Editing a nanobody against a tetratricopeptide repeat protein

The target is a tetratricopeptide repeat protein from Enterobacteriaceae, possibly a single domain of it: YGQGVTQSYRQAKDWFEKAAEKGHVDAQYNLGVIYEHGEGVSQNYQQAKAWYEKAASQNDAQAQFELGVMNELGQGESIDLKQ

The starting binder is a nanobody, numbered sequentially along its chain: EVQLQASGGGLVQAGGSLRLSCAASGRTSSKGTTAWFRQAPGKEREFVTAISLSGGSTSYTDSVKGRFTISRDNAKNTVYLEMNSLKPEDTAVYYCATRLLANFGSVEDPAPYAYWGQGTQVTVSS

The two are predicted to dock like this:
């Protein structure tokens, strides 16, 4: 059963992208999870943060929480050229 | 990455009780679900129960309703399964699993569960 999970997430990602573009908040949250954990895609914290931010802009408390954790850990930050 | 460790199995007489634990390490999601599945010898793995990680909503397969109780300790990141009035038919390897995605299909469907524990044996003798 666990062997099919990556394939399942990859197939579901296209579905979530279509729903997320229409503003469905759980789809936006789920894309955040997929990119944060690299499930069915290469892990990409910047993409994860961007999707969580869209869900958080719709007052999704769980997406706001995930963003707070990512910010605390420094995940998905752009490189500061003035460092 | 999430890692799950299931424990608490053992040998018990019919009518007895056990408590299983599923301890998670690593970061889960606040909209995820943890479930217990079981697999008896020669049978396919079947859904037993699930609990939502944020809302505490629970689901049970009919054969365990009233006998099994799933619960969560958020501070310990651990899910418990209290099994009472055990029957020989409950004999199986019990697996805990966690899915991270919100509202993605039935909680009884194993496919969305990305992370699985190693299983713990429960044996109920008559």
């Amino acid at each position: 059963y666990g062997q099919g999970v990556t394939q399942s997430y990859r197939q579901a990602k296209d579905w979530f992208e279509k729903a997320a573009e229409k503003g469905h908040v759980d789809a936006q949250y789920n894309l955040g999870v997929i990119y944060e954990h690299g499930e069915g895609v290469s892990q990409n914290y910047q993409q994860a943060k961007a999707w969580y931010e869209k869900a958080a802009s719709q007052n999704d408390a769980q997406a706001q929480f995930e963003l707070g954790v990512m910010n605390e850990l420094g995940q998905g930050e752009s490189i500061d050229l003035k460092q | 990455e999430v890692q799950l460790q299931a424990s608490g199995g053992g040998l018990v007489q019919a009518g007895g009780s056990l408590r299983l634990s599923c301890a998670a390490s690593g970061r889960t999601s606040s909209k995820g679900t943890t479930a217990w599945f079981r697999q008896a010898p020669g049978k396919e793995r079947e859904f037993v129960t699930a609990i939502s990680l944020s809302g505490g909503s629970t689901s049970y397969t009919d054969s365990v309703k009233g006998r099994f109780t799933i619960s969560r300790d958020n501070a310990k990141n651990t899910v418990y399964l209290e099994m009472n009035s055990l029957k020989p038919e409950d004999t199986a390897v019990y697996y805990c699993a966690t899915r991270l995605l919100a509202n993605f299909g039935s909680v009884e469907d194993p496919a969305p569960y990305a992370y699985w524990g190693q299983g713990t044996q429960v044996t109920v003798s008559s």

All structures and binding effects here are computed, not measured.

Q: Would you expect N103R/P112I, both in the binder's CDR3, to push affinity up or down?

A: Down, by prediction. In the starting design, N103 hydrogen-bonds to target D26, and the backbone of P112 to target Y9. The mutant has no reliable modelled position on the target. Arginine may be too long for the asparagine's place, or isoleucine may fit poorly, but the two effects cannot be separated.

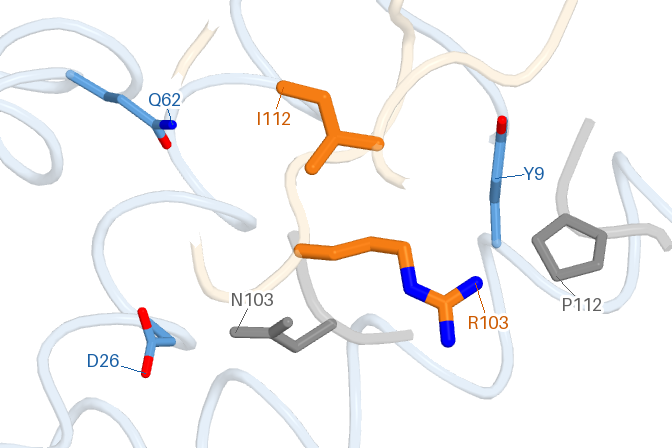
N103R/P112I near target Y9, D26 and Q62, with old side chains in gray, new ones in orange and target residues in blue. Here and below, any dashes link polar atoms that lie close in one sampled model; the discussion ignores those that don't recur across predictions.

Q: Relative to the starting design, is the CDR3 mutant A102E predicted to bind more tightly or more loosely?

A: More loosely. Binder A102 rests against target D26 while its backbone hydrogen-bonds to target N30. Glutamate probably brings too much bulk and a repelling charge next to that aspartate, and no convincing complex emerges.

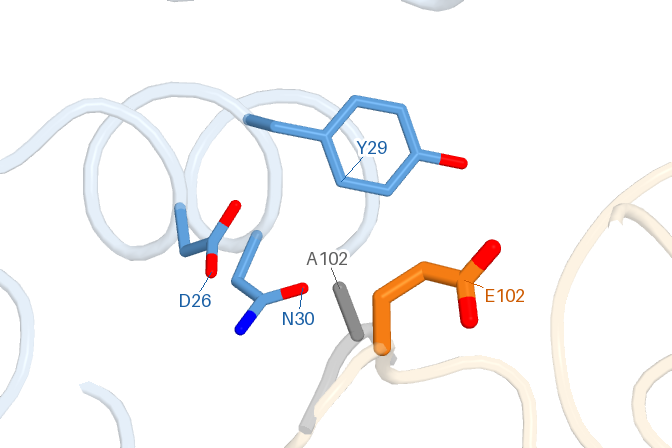
A102E with target D26, Y29 and N30.

Q: Does K31L, in CDR1, reduce predicted binding?

A: Yes, it does. Binder K31 forms salt bridges with target D26 and D60 and lies against target Y29 and Q62. Leucine could offer nonpolar contact but cannot pair with either acid, which likely explains why the mutant's placement becomes uncertain.

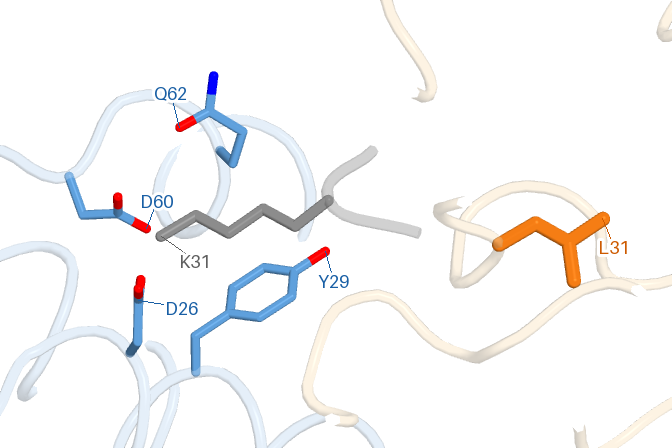
K31L with the two designs superimposed, showing target D26, Y29, D60 and Q62.

Q: Which way do you think Y115M, in CDR3, moves affinity?

A: Downward, in the prediction. Binder Y115 hydrogen-bonds to E39 in a target loop. Methionine has neither the hydroxyl nor the ring, and their loss plausibly leaves this mutant without a settled binding position. The starting design remains the best so far.

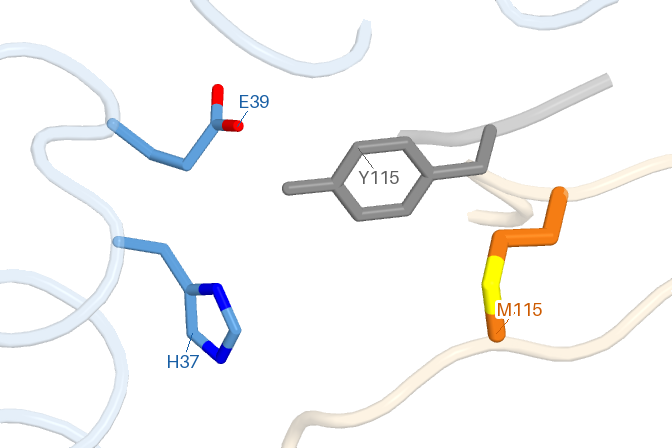
Y115M with target H37 and E39.

Q: Is S29T/R99H, with edits in CDR1 and CDR3, a tighter or a looser binder in the model?

A: Tighter. Binder S29 only grazes target Y29, V33 and E66, and T29 likewise brushes target Y29 and Q62. Binder R99 has no lasting contact, while H99 just reaches target Y9.

The clearer changes are nearby. The backbones of binder S30 and L100 gain hydrogen bonds to target Q62 and Y29, respectively. Meanwhile S30 loses its bonds to target Y29, and binder R27 its bond to the backbone of target E66. The loops may be settling differently, but the contacts do not clearly explain the gain or credit either edit. Both carry forward in the best design so far.

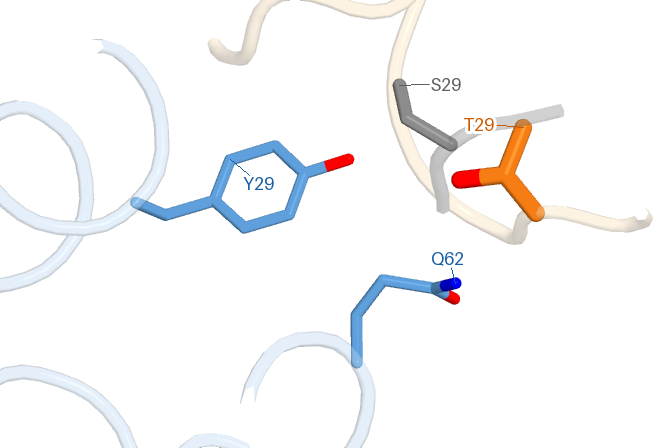
S29T with the two designs superimposed, showing target Y29 and Q62.

Q: Does A102G, in CDR3, weaken predicted binding?

A: Yes, greatly. In the best design so far, binder A102 nestles against target D26 and Y29 and keeps its backbone bond to N30. Glycine removes the methyl group and makes the backbone more flexible, and the complex is no longer modelled with confidence. Taken with A102E, this suggests a snug site that needs a side chain, but a small one.

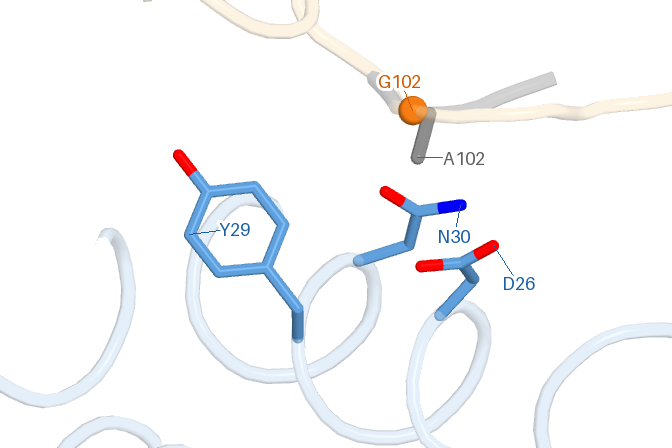
A102G with target D26, Y29 and N30.

Q: What is your guess for L101S, in CDR3: affinity up or down?

A: Far down, as computed. Binder L101 sits among target Y9, F16, N30 and V33, a largely hydrophobic patch on the helices. Short, polar serine would leave that space unfilled, a likely reason the mutant finds no dependable fit.

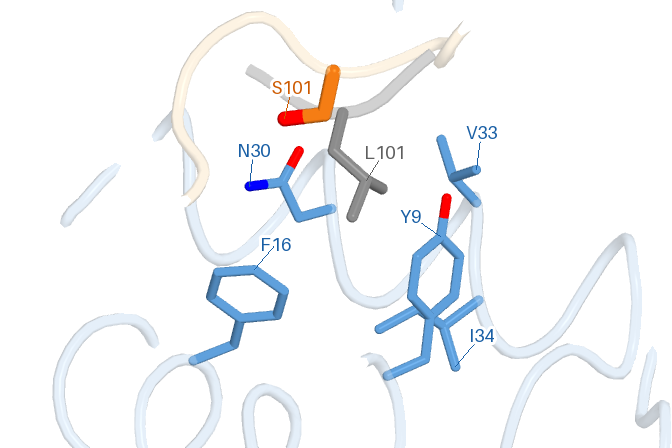
L101S with the two designs superimposed, showing target Y9, F16, N30, V33 and I34.

Q: Compared with the best design so far, is the CDR3 mutant L100F/L101Y tighter or looser?

A: Much looser, the prediction says. Before the edits, binder L100 makes a backbone hydrogen bond to target Y29, and L101 fills its hydrophobic patch. Afterward, no trustworthy arrangement is found. The rigid rings may be too large, although neither can be blamed individually.

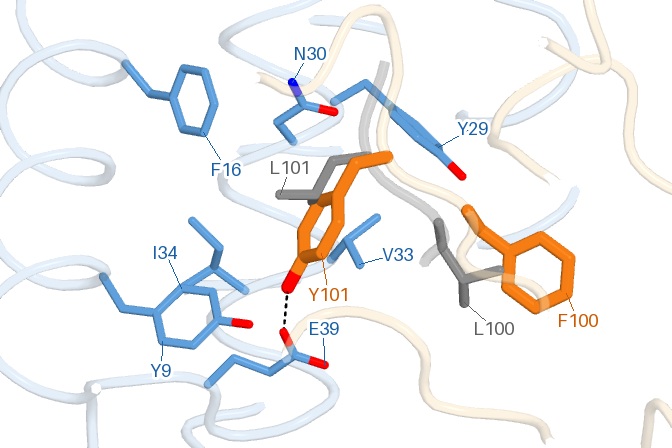
L100F/L101Y with target Y9, F16, Y29, N30, V33, I34 and E39.

Q: Does F104W, in CDR3, lower the expected affinity?

A: No, it holds about level. Binder F104 lies against target Y9, A12 and F16. Tryptophan keeps A12 and F16 but trades Y9 for target W15, and the backbone bonds from binder S30 to target Q62 and binder L100 to target Y29 disappear. This helical surface seems to accept either aromatic ring. With no clear gain, F104 stays.

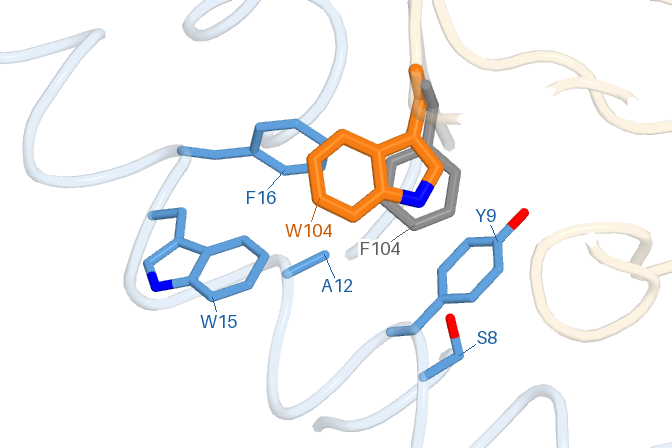
F104W with target S8, Y9, A12, W15 and F16.

Q: Do you think T29W/A111L, in CDR1 and CDR3, raises or lowers affinity?

A: It lowers predicted affinity. Binder T29 only skims target Y29 and Q62, as binder A111 does target G4, V5 and S8. With both enlarged, the binder's placement is unclear. Light contact need not mean spare room, though either edit could be responsible.

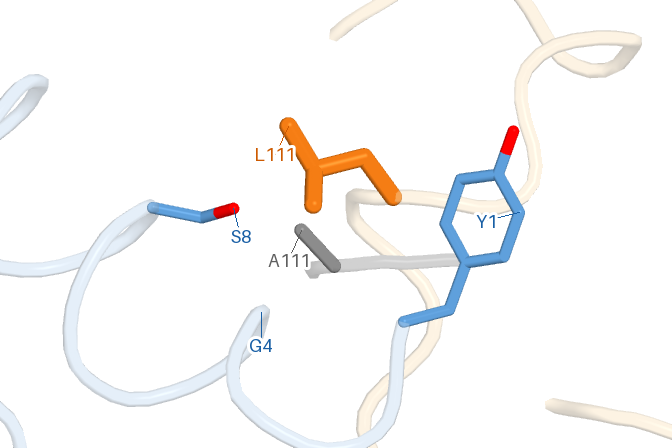
A111L with target Y1, G4 and S8.

Q: Set against the best design so far, is L100M, in CDR3, a tighter or a looser binder?

A: Neither, since predicted affinity is about the same. Methionine preserves the backbone hydrogen bond from binder position 100 to target Y29 and adds packing against target H37. A flexible, nonpolar side chain of similar size appears to be an adequate substitute. L100 is retained.

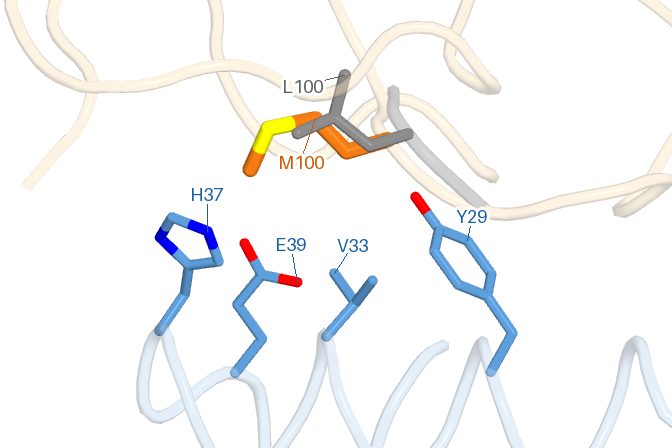
L100M with target Y29, V33, H37 and E39.

Q: Does A114Y, in CDR3, cost the binder any predicted affinity?

A: No, it brings a large increase. Binder A114 touches only target V5. Tyrosine packs against target V5, Y9 and E39 and hydrogen-bonds to the backbone of G40. Its ring seems to bridge the helix and the neighboring loop, with a hydroxyl well suited to the exposed backbone.

Binder T29, L101 and Y115 also gain packing against target Y29, I34 and E39, respectively, while the backbone bonds from binder S30 and L100 are lost. Y114 joins T29 and H99 in the best design so far.

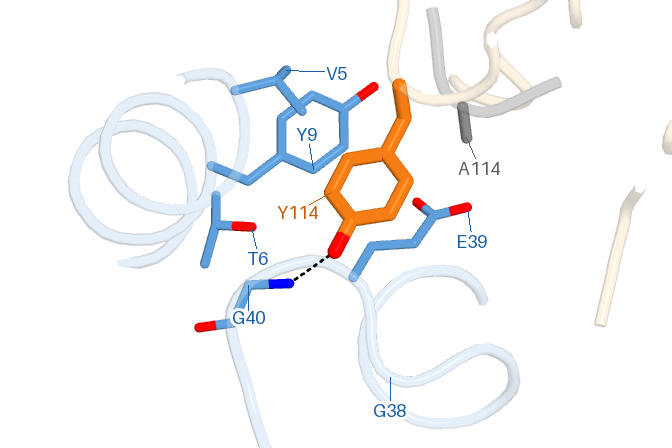
A114Y with target V5, T6, Y9, G38, E39 and G40.

Q: In your view, does L100S, in CDR3, send affinity up or down?

A: Sharply down, by prediction. Binder L100 now leans on target V33 and H37, and with serine no credible complex is obtained. Since methionine was tolerated earlier, the position probably needs a sizable nonpolar side chain to cover this stretch of helix.

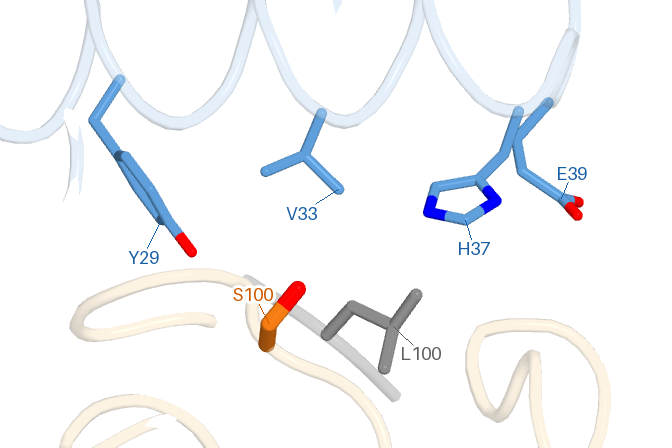
L100S with target Y29, V33, H37 and E39.

Q: Is S30R/S54G, in CDR1 and CDR2, modelled as tighter or looser than the best design so far?

A: Neither, as the two are roughly level. Binder S30 hydrogen-bonds to target Q62, whereas arginine packs against it, perhaps an even exchange. Binder position 54 has no persistent target contact as serine or glycine. Neither edit is kept.

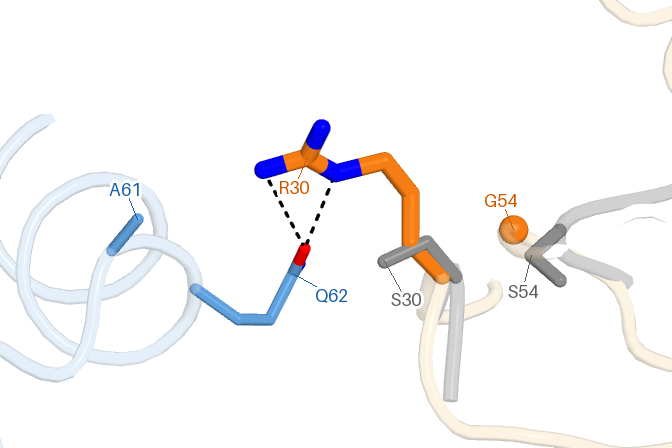
S30R/S54G with target A61 and Q62.

Q: Does P112A, in CDR3, reduce binding in the model?

A: No, it increases it. The backbone hydrogen bond from binder position 112 to target Y9 survives. The backbone of neighboring A111 gains one to target S8, while binder L101 loses its contact with target I34. Removing proline's ring may let the loop settle against the helix. Isoleucine might have done that too, but it is bulkier and was tried only alongside N103R. A112 is carried forward.

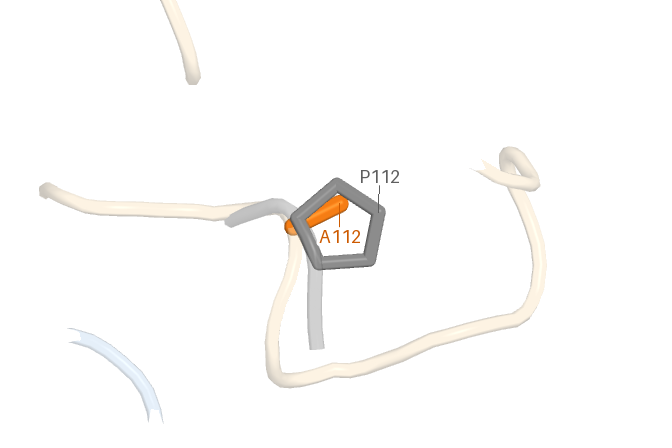
P112A, with no target residue close enough to be drawn.

Q: Would you say P110E, in CDR3, shifts affinity up or down?

A: In neither direction, it seems from the prediction. As proline or glutamate, binder position 110 makes only glancing contact with target V5, so the new charge probably has little to interact with. P110 stays.

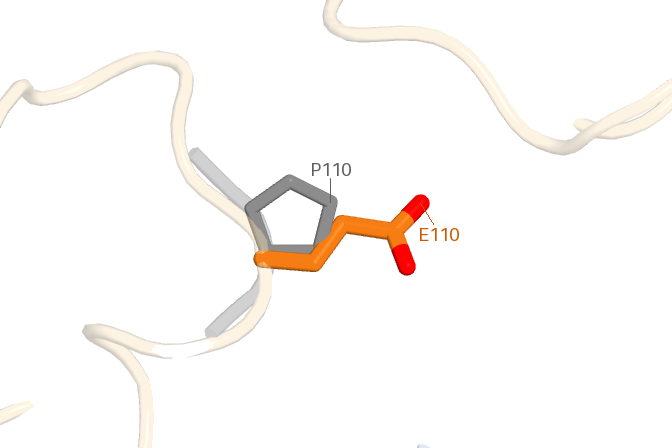
P110E, with no target residue close enough to be drawn.

The best design overall is S29T/R99H/P112A/A114Y. It is predicted to bind far better than the start, with moderate confidence in the modelled interface.

Its sequence is: EVQLQASGGGLVQAGGSLRLSCAASGRTTSKGTTAWFRQAPGKEREFVTAISLSGGSTSYTDSVKGRFTISRDNAKNTVYLEMNSLKPEDTAVYYCATHLLANFGSVEDPAAYYYWGQGTQVTVSS

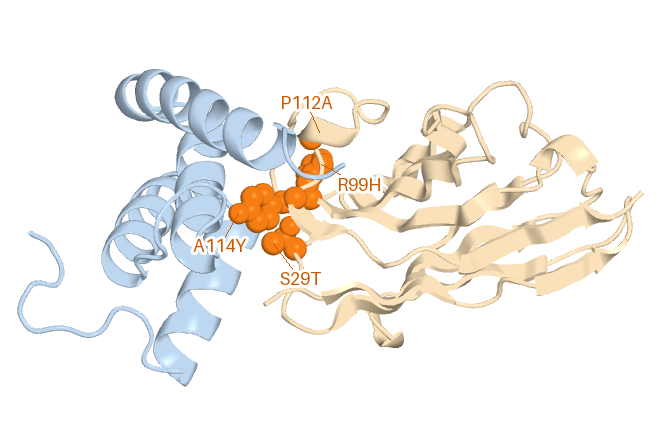
The whole final complex, with the target in pale blue, the binder in pale orange and side chains that differ from the start as orange spheres.

For this target, the predictions favor a CDR3 that covers the hydrophobic face of the helices. That means leucine at binder position 101 among target Y9, F16, N30 and V33, leucine or methionine at 100 near target H37, and phenylalanine or tryptophan at 104 against target A12 and F16. Alanine suits the close fit at 102. Tyrosine at 114, the largest predicted gain, reaches target V5, Y9, E39 and G40, while alanine at 112 appears to help the binder's backbone bond along the helix.

They also favor polar partners for the target's acids: binder K31 for D26 and D60, and binder Y115 for E39. Binder N103 bonds to target D26, and binder R27 pairs with target E36 and E66, though neither was tested alone. Binder T29 and H99 are best kept as a pair, while positions 30, 54 and 110 look more forgiving.

The predictions argue against serine at binder position 100 or 101, glycine or glutamate at 102, and the nonpolar replacements tried at 31 and 115. The bulky pairs N103R/P112I, L100F/L101Y and T29W/A111L are also disfavored, without a verdict on their individual edits.